Q: What is the starting design, and how does it sit on its target?

The target, Peptidase M14 from unclassified Verrucomicrobiota (possibly one domain of it): MNREFWRDSAEPEVRILEAELLANRFYGIISLHADDTCTGLYGYAHDRLLNEALLRPALAASEQILPRDQRPMIDGFSAKEGVINQCFCGVLAAPPDQRPQPFDVIFETPALEPLDVQAQAAAVALQAILDEYRGFIAQGQDL

The starting 63-residue minibinder: MEEIEKILKEKGGNAPVVVILKRKEDYEKVLKEVVEVLEKNPDIPALVIVELSEDEALLIRIN

Co-folded model of the target and the binder:
Amino acid sequence: MNREFWRDSAEPEVRILEAELLANRFYGIISLHADDTCTGLYGYAHDRLLNEALLRPALAASEQILPRDQRPMIDGFSAKEGVINQCFCGVLAAPPDQRPQPFDVIFETPALEPLDVQAQAAAVALQAILDEYRGFIAQGQDL
Amino acid sequence: MEEIEKILKEKGGNAPVVVILKRKEDYEKVLKEVVEVLEKNPDIPALVIVELSEDEALLIRIN
Repeated sequence: MNREFWRDSAEPEVRILEAELLANRFYGIISLHADDTCTGLYGYAHDRLLNEALLRPALAASEQILPRDQRPMIDGFSAKEGVINQCFCGVLAAPPDQRPQPFDVIFETPALEPLDVQAQAAAVALQAILDEYRGFIAQGQDL
Repeated sequence: MEEIEKILKEKGGNAPVVVILKRKEDYEKVLKEVVEVLEKNPDIPALVIVELSEDEALLIRIN
């Protein structure tokens, strides 16, 4: 499935997911990943201001549960305060011609921590993202 | 493009937020917590996608 989205894949599972994404209008994608090579929370904002504006509060809120990864390099990318802004692609994403472009954030938990702790961090992060997103909709900015 | 303009005019329409869990056998606890958050936010329709493998996914619509 990874790296085949929006590339005319013959994989039935990719075609089903693409059809669901095309059938729905959505404003954003929130990917909740685990990484067995890190000891703290981090995420990807893909060099977009809206993504960063959602991800930063998510990391700040979830720090109550697990520490944030503060390293200047995470997963081979430059990072600051747990945020990676370097772009990459090839994951499940919005239809490439959807406008406005939905927000697209990845939130990573350290996979070696207890699963219930990871789940709590992810839930707190998700709630924080939804709260910030409502603020943007209410202000009528960029969406 | 007309679809995008319609969404902008409605501001905060009913378009879903997509939540993707990239997990295998350990997804159930994370999924439970995610669904509980989404159910507490019924004003935001959501599609949860659990990527179990290269060939398998679960799709769950919330709200």

A: All structures and binding effects here are computed, not measured. The binder's first strand and flanking loops form backbone hydrogen bonds with target Tyr27, Gly28, Ile30 and Leu32. Its second helix lies against the target helix bearing Ala119, Ala123 and Leu126, and binder Asp43 forms a salt bridge with target Arg134.

Q: The first step mutates the binder with Lys11Met+Lys22Arg. What happens?

A: Lys11 has no consistent target contact, while Lys22 pairs with target Leu32's backbone and rests against His33. Predicted affinity is about unchanged. Met11 reaches target Tyr27, Tyr133 and Ile137, and Arg22 adds Val91, but the starting design remains the incumbent, the best so far.

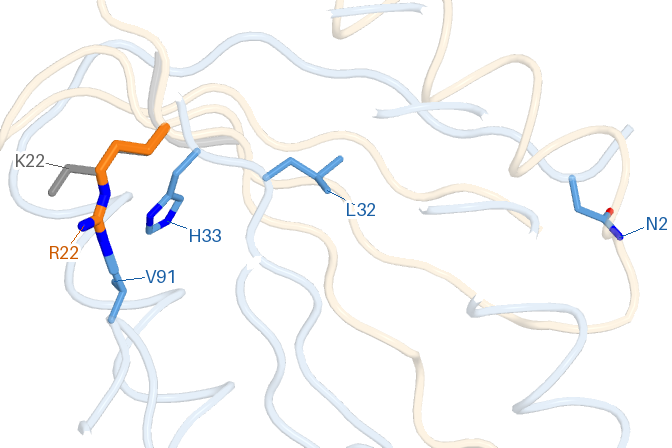
Lys22Arg near target Leu32, His33 and Val91, with the old side chain gray, the new one orange and target residues blue. Only one of the repeated predictions is pictured each time, with dashes for its possible hydrogen bonds; a bond that most other predictions lack is treated as absent in the text.

Q: What about Pro16His?

A: Pro16, just before the first strand, touches target Arg25 and Phe26 and pairs with Tyr27's backbone. The mutation is expected to enhance affinity and becomes the incumbent. The binder moves somewhat, with His16 against target Arg25 and Tyr27 and an added backbone hydrogen bond to Gly28. Unlike proline, histidine has a backbone NH, which may help extend the strand pairing.

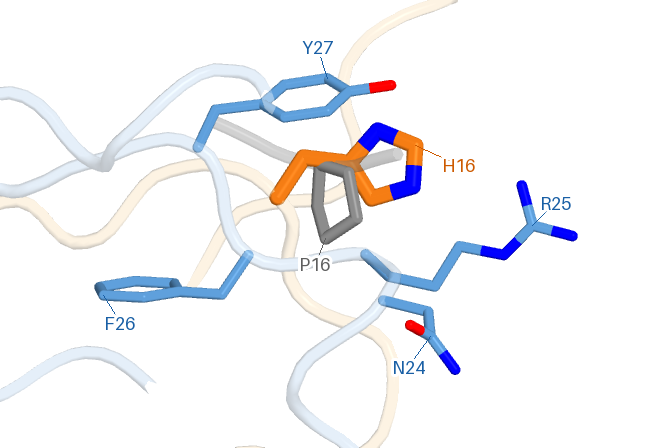
Pro16His beside target Arg25, Phe26 and Tyr27.

Q: And Glu5Thr+Lys9Tyr?

A: In the first helix, Glu5 grazes target Val91, Leu92 and Ala93, and Lys9 grazes Glu18. This variant is predicted to bind more weakly. Neither replacement finds a lasting partner, and the repositioned binder loses Lys22's contact with target His33. The contacts do not reveal which mutation is responsible.

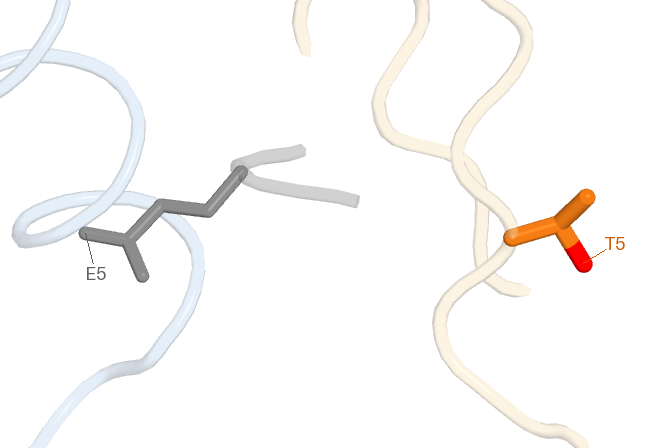
Glu5Thr, with the old binder overlaid on the new pose and no target residue near enough to draw.

Q: How does Gly13Val+Val18Glu fare?

A: Loop residue Gly13 only brushes target Leu22, whereas strand residue Val18 touches Phe26 and pairs with Gly28 and Ile30. The combination is expected to reduce affinity. The binder docks differently, with Val13 lacking a steady contact and Glu18 near the like-charged target Glu20. Charge probably suits this nonpolar strand position poorly, though Val13 may contribute.

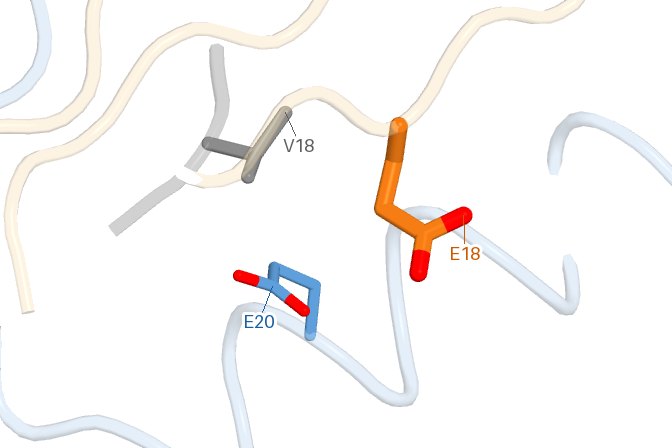
Val18Glu near target Glu20, with the old binder overlaid on the new pose.

Q: What does Leu21Ala+Glu56Asp do?

A: Leu21, in the first strand, leans on target Leu32, and Glu56, in the third, forms a salt bridge with target Arg7. The result is predicted to bind far more weakly. The binder adopts another orientation, and neither shorter side chain holds a contact. Lost nonpolar bulk, lost reach or both could be the cause.

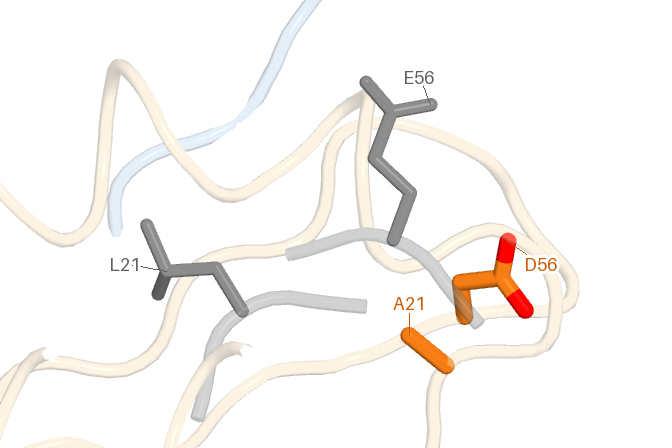
Leu21Ala+Glu56Asp, with the old binder overlaid on the new pose and no target residue within drawing range.

Q: And Met1Arg?

A: The N-terminal methionine rests against target Val91. Replacing it is expected to reduce affinity. Arg1 finds no stable partner, although binder Ile4 now meets target Trp6. A charged group is plausibly a poor substitute in that small hydrophobic contact.

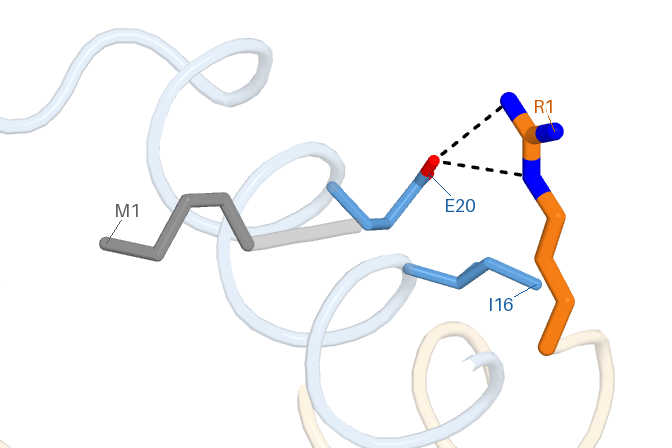
Met1Arg near target Ile16 and Glu20, with the old binder overlaid on the new pose.

Q: What comes of Val37Trp+Asp55Asn?

A: Val37, in the second helix, nestles among target Ala123, Leu126 and Gln127, while loop residue Asp55 skims Arg7 and Asp8. This design is predicted to bind far more weakly. No reliable complex emerges, so its contacts are unknown. Tryptophan may be too bulky between the helices, but it is not tested alone.

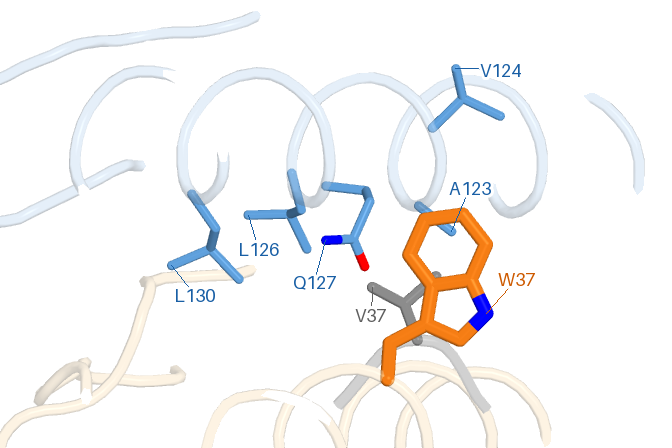
Val37Trp with target Ala123, Leu126, Gln127 and Leu130.

Q: What about Lys9Arg by itself?

A: Lys9 makes only glancing contact with target Glu18. Expected affinity stays about level, and the incumbent stands. Arg9 keeps the same charge and the same marginal contact.

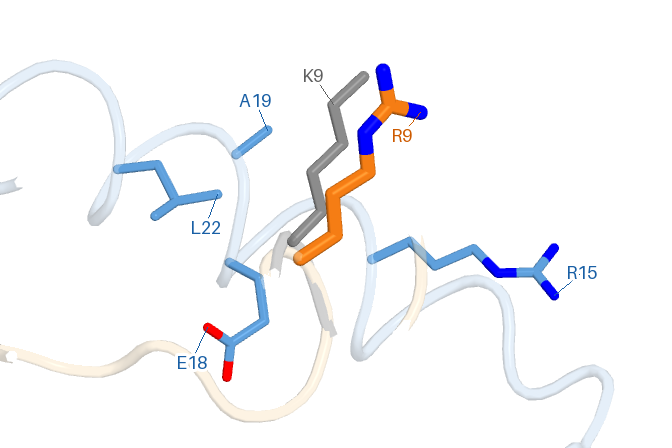
Lys9Arg near target Arg15, Glu18 and Leu22.

Q: And Val30Pro?

A: Val30, in the second helix, touches target Ala119. The variant is predicted to bind about as tightly, so it is not kept. Pro30 meets target Leu115 as well as Ala119, while a shift brings binder Glu5 near the like-charged target Glu20. Proline often strains helices, but no net cost shows here.

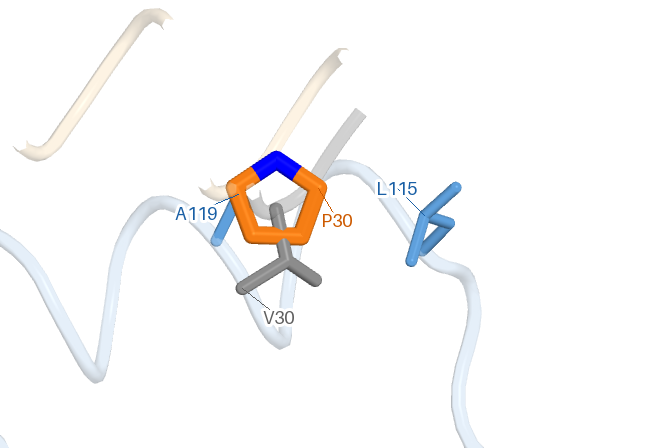
Val30Pro beside target Leu115 and Ala119.

Q: How about Glu33Phe?

A: Glu33, a helical turn further on, also touches target Ala119. No real change in affinity is expected, and the incumbent stays. Phe33 spreads across target Ala119, Gln120 and Ala123, suggesting room for a ring but little need for one.

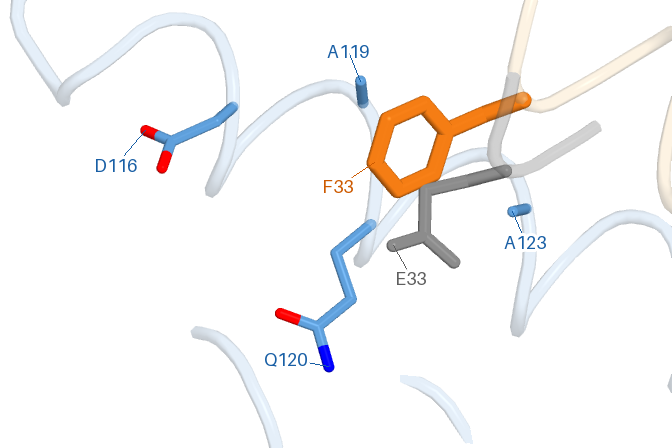
Glu33Phe near target Ala119, Gln120 and Ala123.

Q: What does Leu59Ile do?

A: In the incumbent, Leu59 of the third strand lies against target Trp6. Predicted binding is much the same, and leucine stays. After some repositioning, Ile59 touches target Trp6 and Leu17; the two hydrophobic isomers seem interchangeable here.

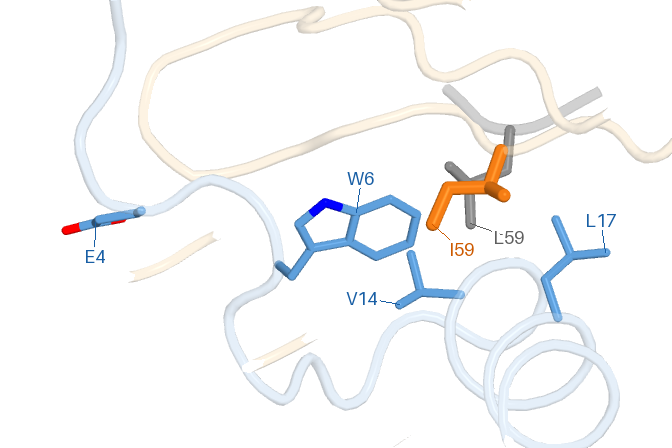
Leu59Ile near target Trp6, Val14 and Leu17.

Q: And Val17Ile?

A: Val17, in the first strand, contacts target Leu130. This swap is expected to leave affinity essentially as it is, and is set aside. Ile17 also reaches target Phe103. Both side chains are branched and nonpolar, which probably explains the tolerance.

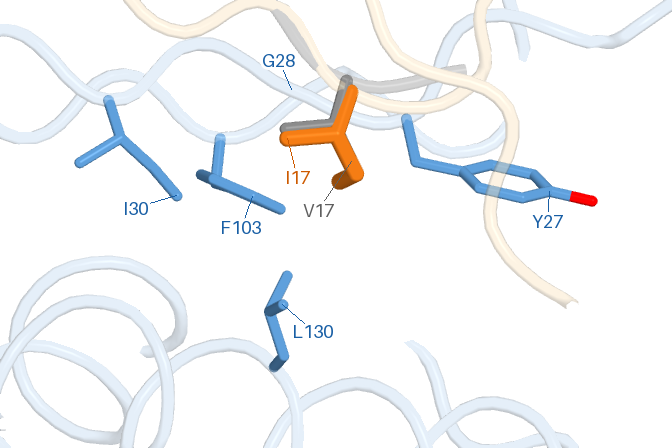
Val17Ile among target Tyr27, Ile30, Phe103 and Leu130.

Q: What follows from Arg23Phe?

A: Arg23, in the loop after that strand, hydrogen-bonds to target Gln118. The design is predicted to bind about equally well, leaving the incumbent in place. Phe23 settles among target Leu32, His33, Ala34, Leu115 and Gln118, and a shift lets binder Lys24 form a salt bridge with target Asp36. These gains may merely offset the lost hydrogen bond.

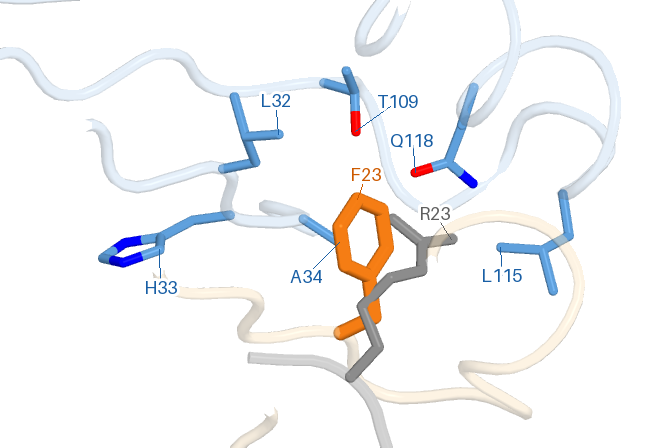
Arg23Phe with target Leu32, His33, Ala34, Leu115 and Gln118.

Q: And Glu10Arg+Lys11Asp?

A: Both lie in the first helix, where Glu10 has no regular partner and Lys11 now touches target Trp6. Reversing their charges is expected to make little difference to affinity, and neither mutation is kept. The binder shifts, Arg10 stays unengaged and Asp11 only brushes target Arg25, suggesting these positions are peripheral.

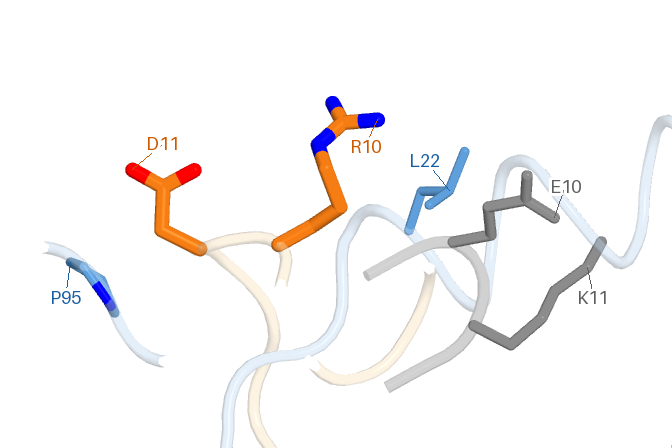
Glu10Arg+Lys11Asp near target Leu22 and Pro95, with the old binder overlaid on the new pose.

Q: How does Lys6Tyr+Val19Leu turn out?

A: Lys6, in the first helix, has no persistent contact, while strand residue Val19 sits against target Leu32 and Leu126. Together the mutations are expected to reduce affinity sharply. The binder docks in another way, with Tyr6 on target Ile16 and Leu19 on Glu13. Leucine may fit poorly where the target's strand and helix meet, though Tyr6 could share responsibility.

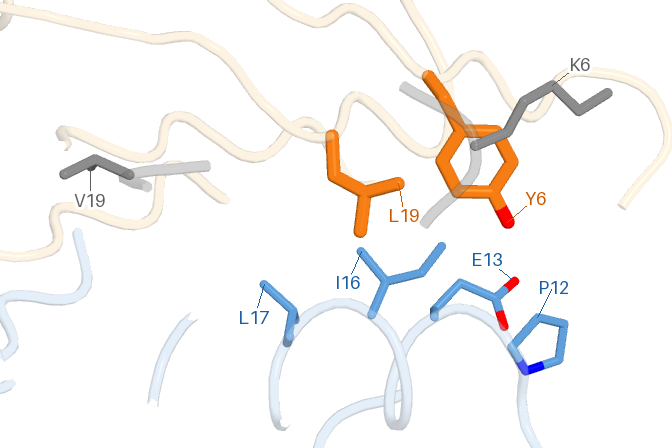
Lys6Tyr+Val19Leu near target Glu13, Ile16 and Leu17, with the old binder overlaid on the new pose.

Q: What about Lys9Arg+Lys24Arg?

A: Lys9 skims target Glu18, and loop residue Lys24 has no dependable contact. This design is predicted to bind more tightly and becomes the incumbent. Arg9 touches target Val14, and Arg24 hydrogen-bonds to target Leu32's backbone. As the binder resettles, its Val19 gains target Ile30 and its Ile44 gains Tyr27, while its Leu21 leaves Leu32 and its Arg23 loses the bond to Gln118. Since Lys9Arg alone is neutral, Arg24 probably matters, perhaps by securing the end of the strand pairing, but it may need Arg9.

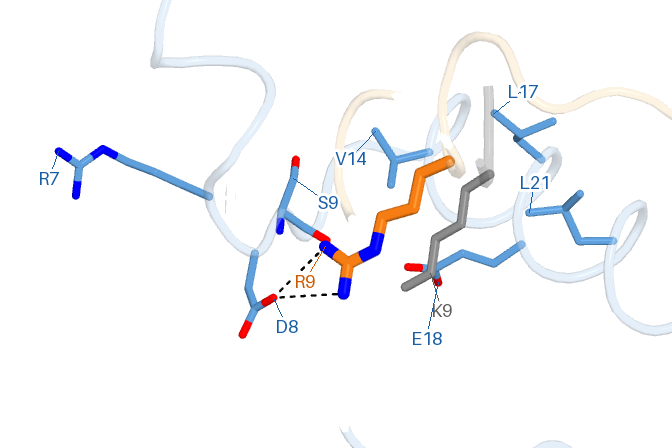
Lys9Arg near target Val14, Leu17 and Glu18.

Q: And Ile44Tyr?

A: Ile44, in the loop after the second helix, contacts target Tyr27, Leu130 and Arg134. Predicted affinity is roughly equal, so the incumbent stands. Tyr44 hydrogen-bonds to the backbone of target Leu130 and Arg134 and touches Tyr133. However, the binder shifts and its Val17, Val18 and Val19 each give up some packing, possibly cancelling the gain.

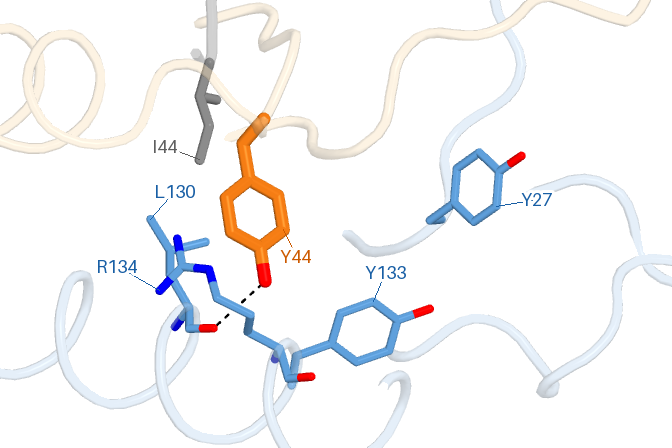
Ile44Tyr with target Tyr27, Leu130, Tyr133 and Arg134.

Q: Which design is best overall?

A: The one carrying Lys9Arg+Pro16His+Lys24Arg. It is predicted to bind more tightly than the start, with a confidently modelled interface.

Its sequence: MEEIEKILREKGGNAHVVVILKRREDYEKVLKEVVEVLEKNPDIPALVIVELSEDEALLIRIN

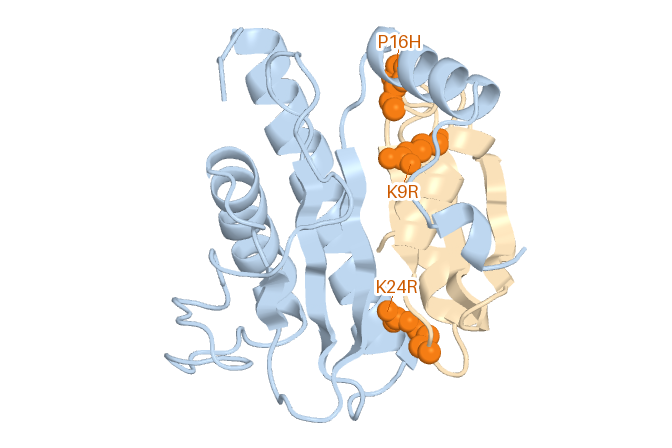
The final complex, with the target pale blue, the binder pale orange and side chains that differ from the start as orange spheres.

Q: What does this target want from a binder?

A: The predictions favor backbone pairing along target Tyr27 to Leu32, carried by binder positions 16, 18, 20 and 22. They prefer histidine to proline at 16, and arginine at 24, at least alongside Arg9. Between them, the favored design keeps branched nonpolar side chains at 17 to 20, against target Tyr27, Ile29, Ile30, Leu32, Leu126 and Leu130.

On the target helix, it places binder Val37 and Leu38 against Leu126 and Ile44 against Leu130. Binder Asn41 and Asp43, never varied, supply polar contacts to target Gln127 and Arg134.

The predictions argue against replacing binder Met1 with arginine. Less certainly, because the mutations come in pairs, they disfavor charge at 18, larger residues at 19 or 37, shorter ones at 21 or 56, and Thr5 with Tyr9. Extra packing at 17, 23, 30, 33 or 59 is tolerated but brings no clear predicted gain.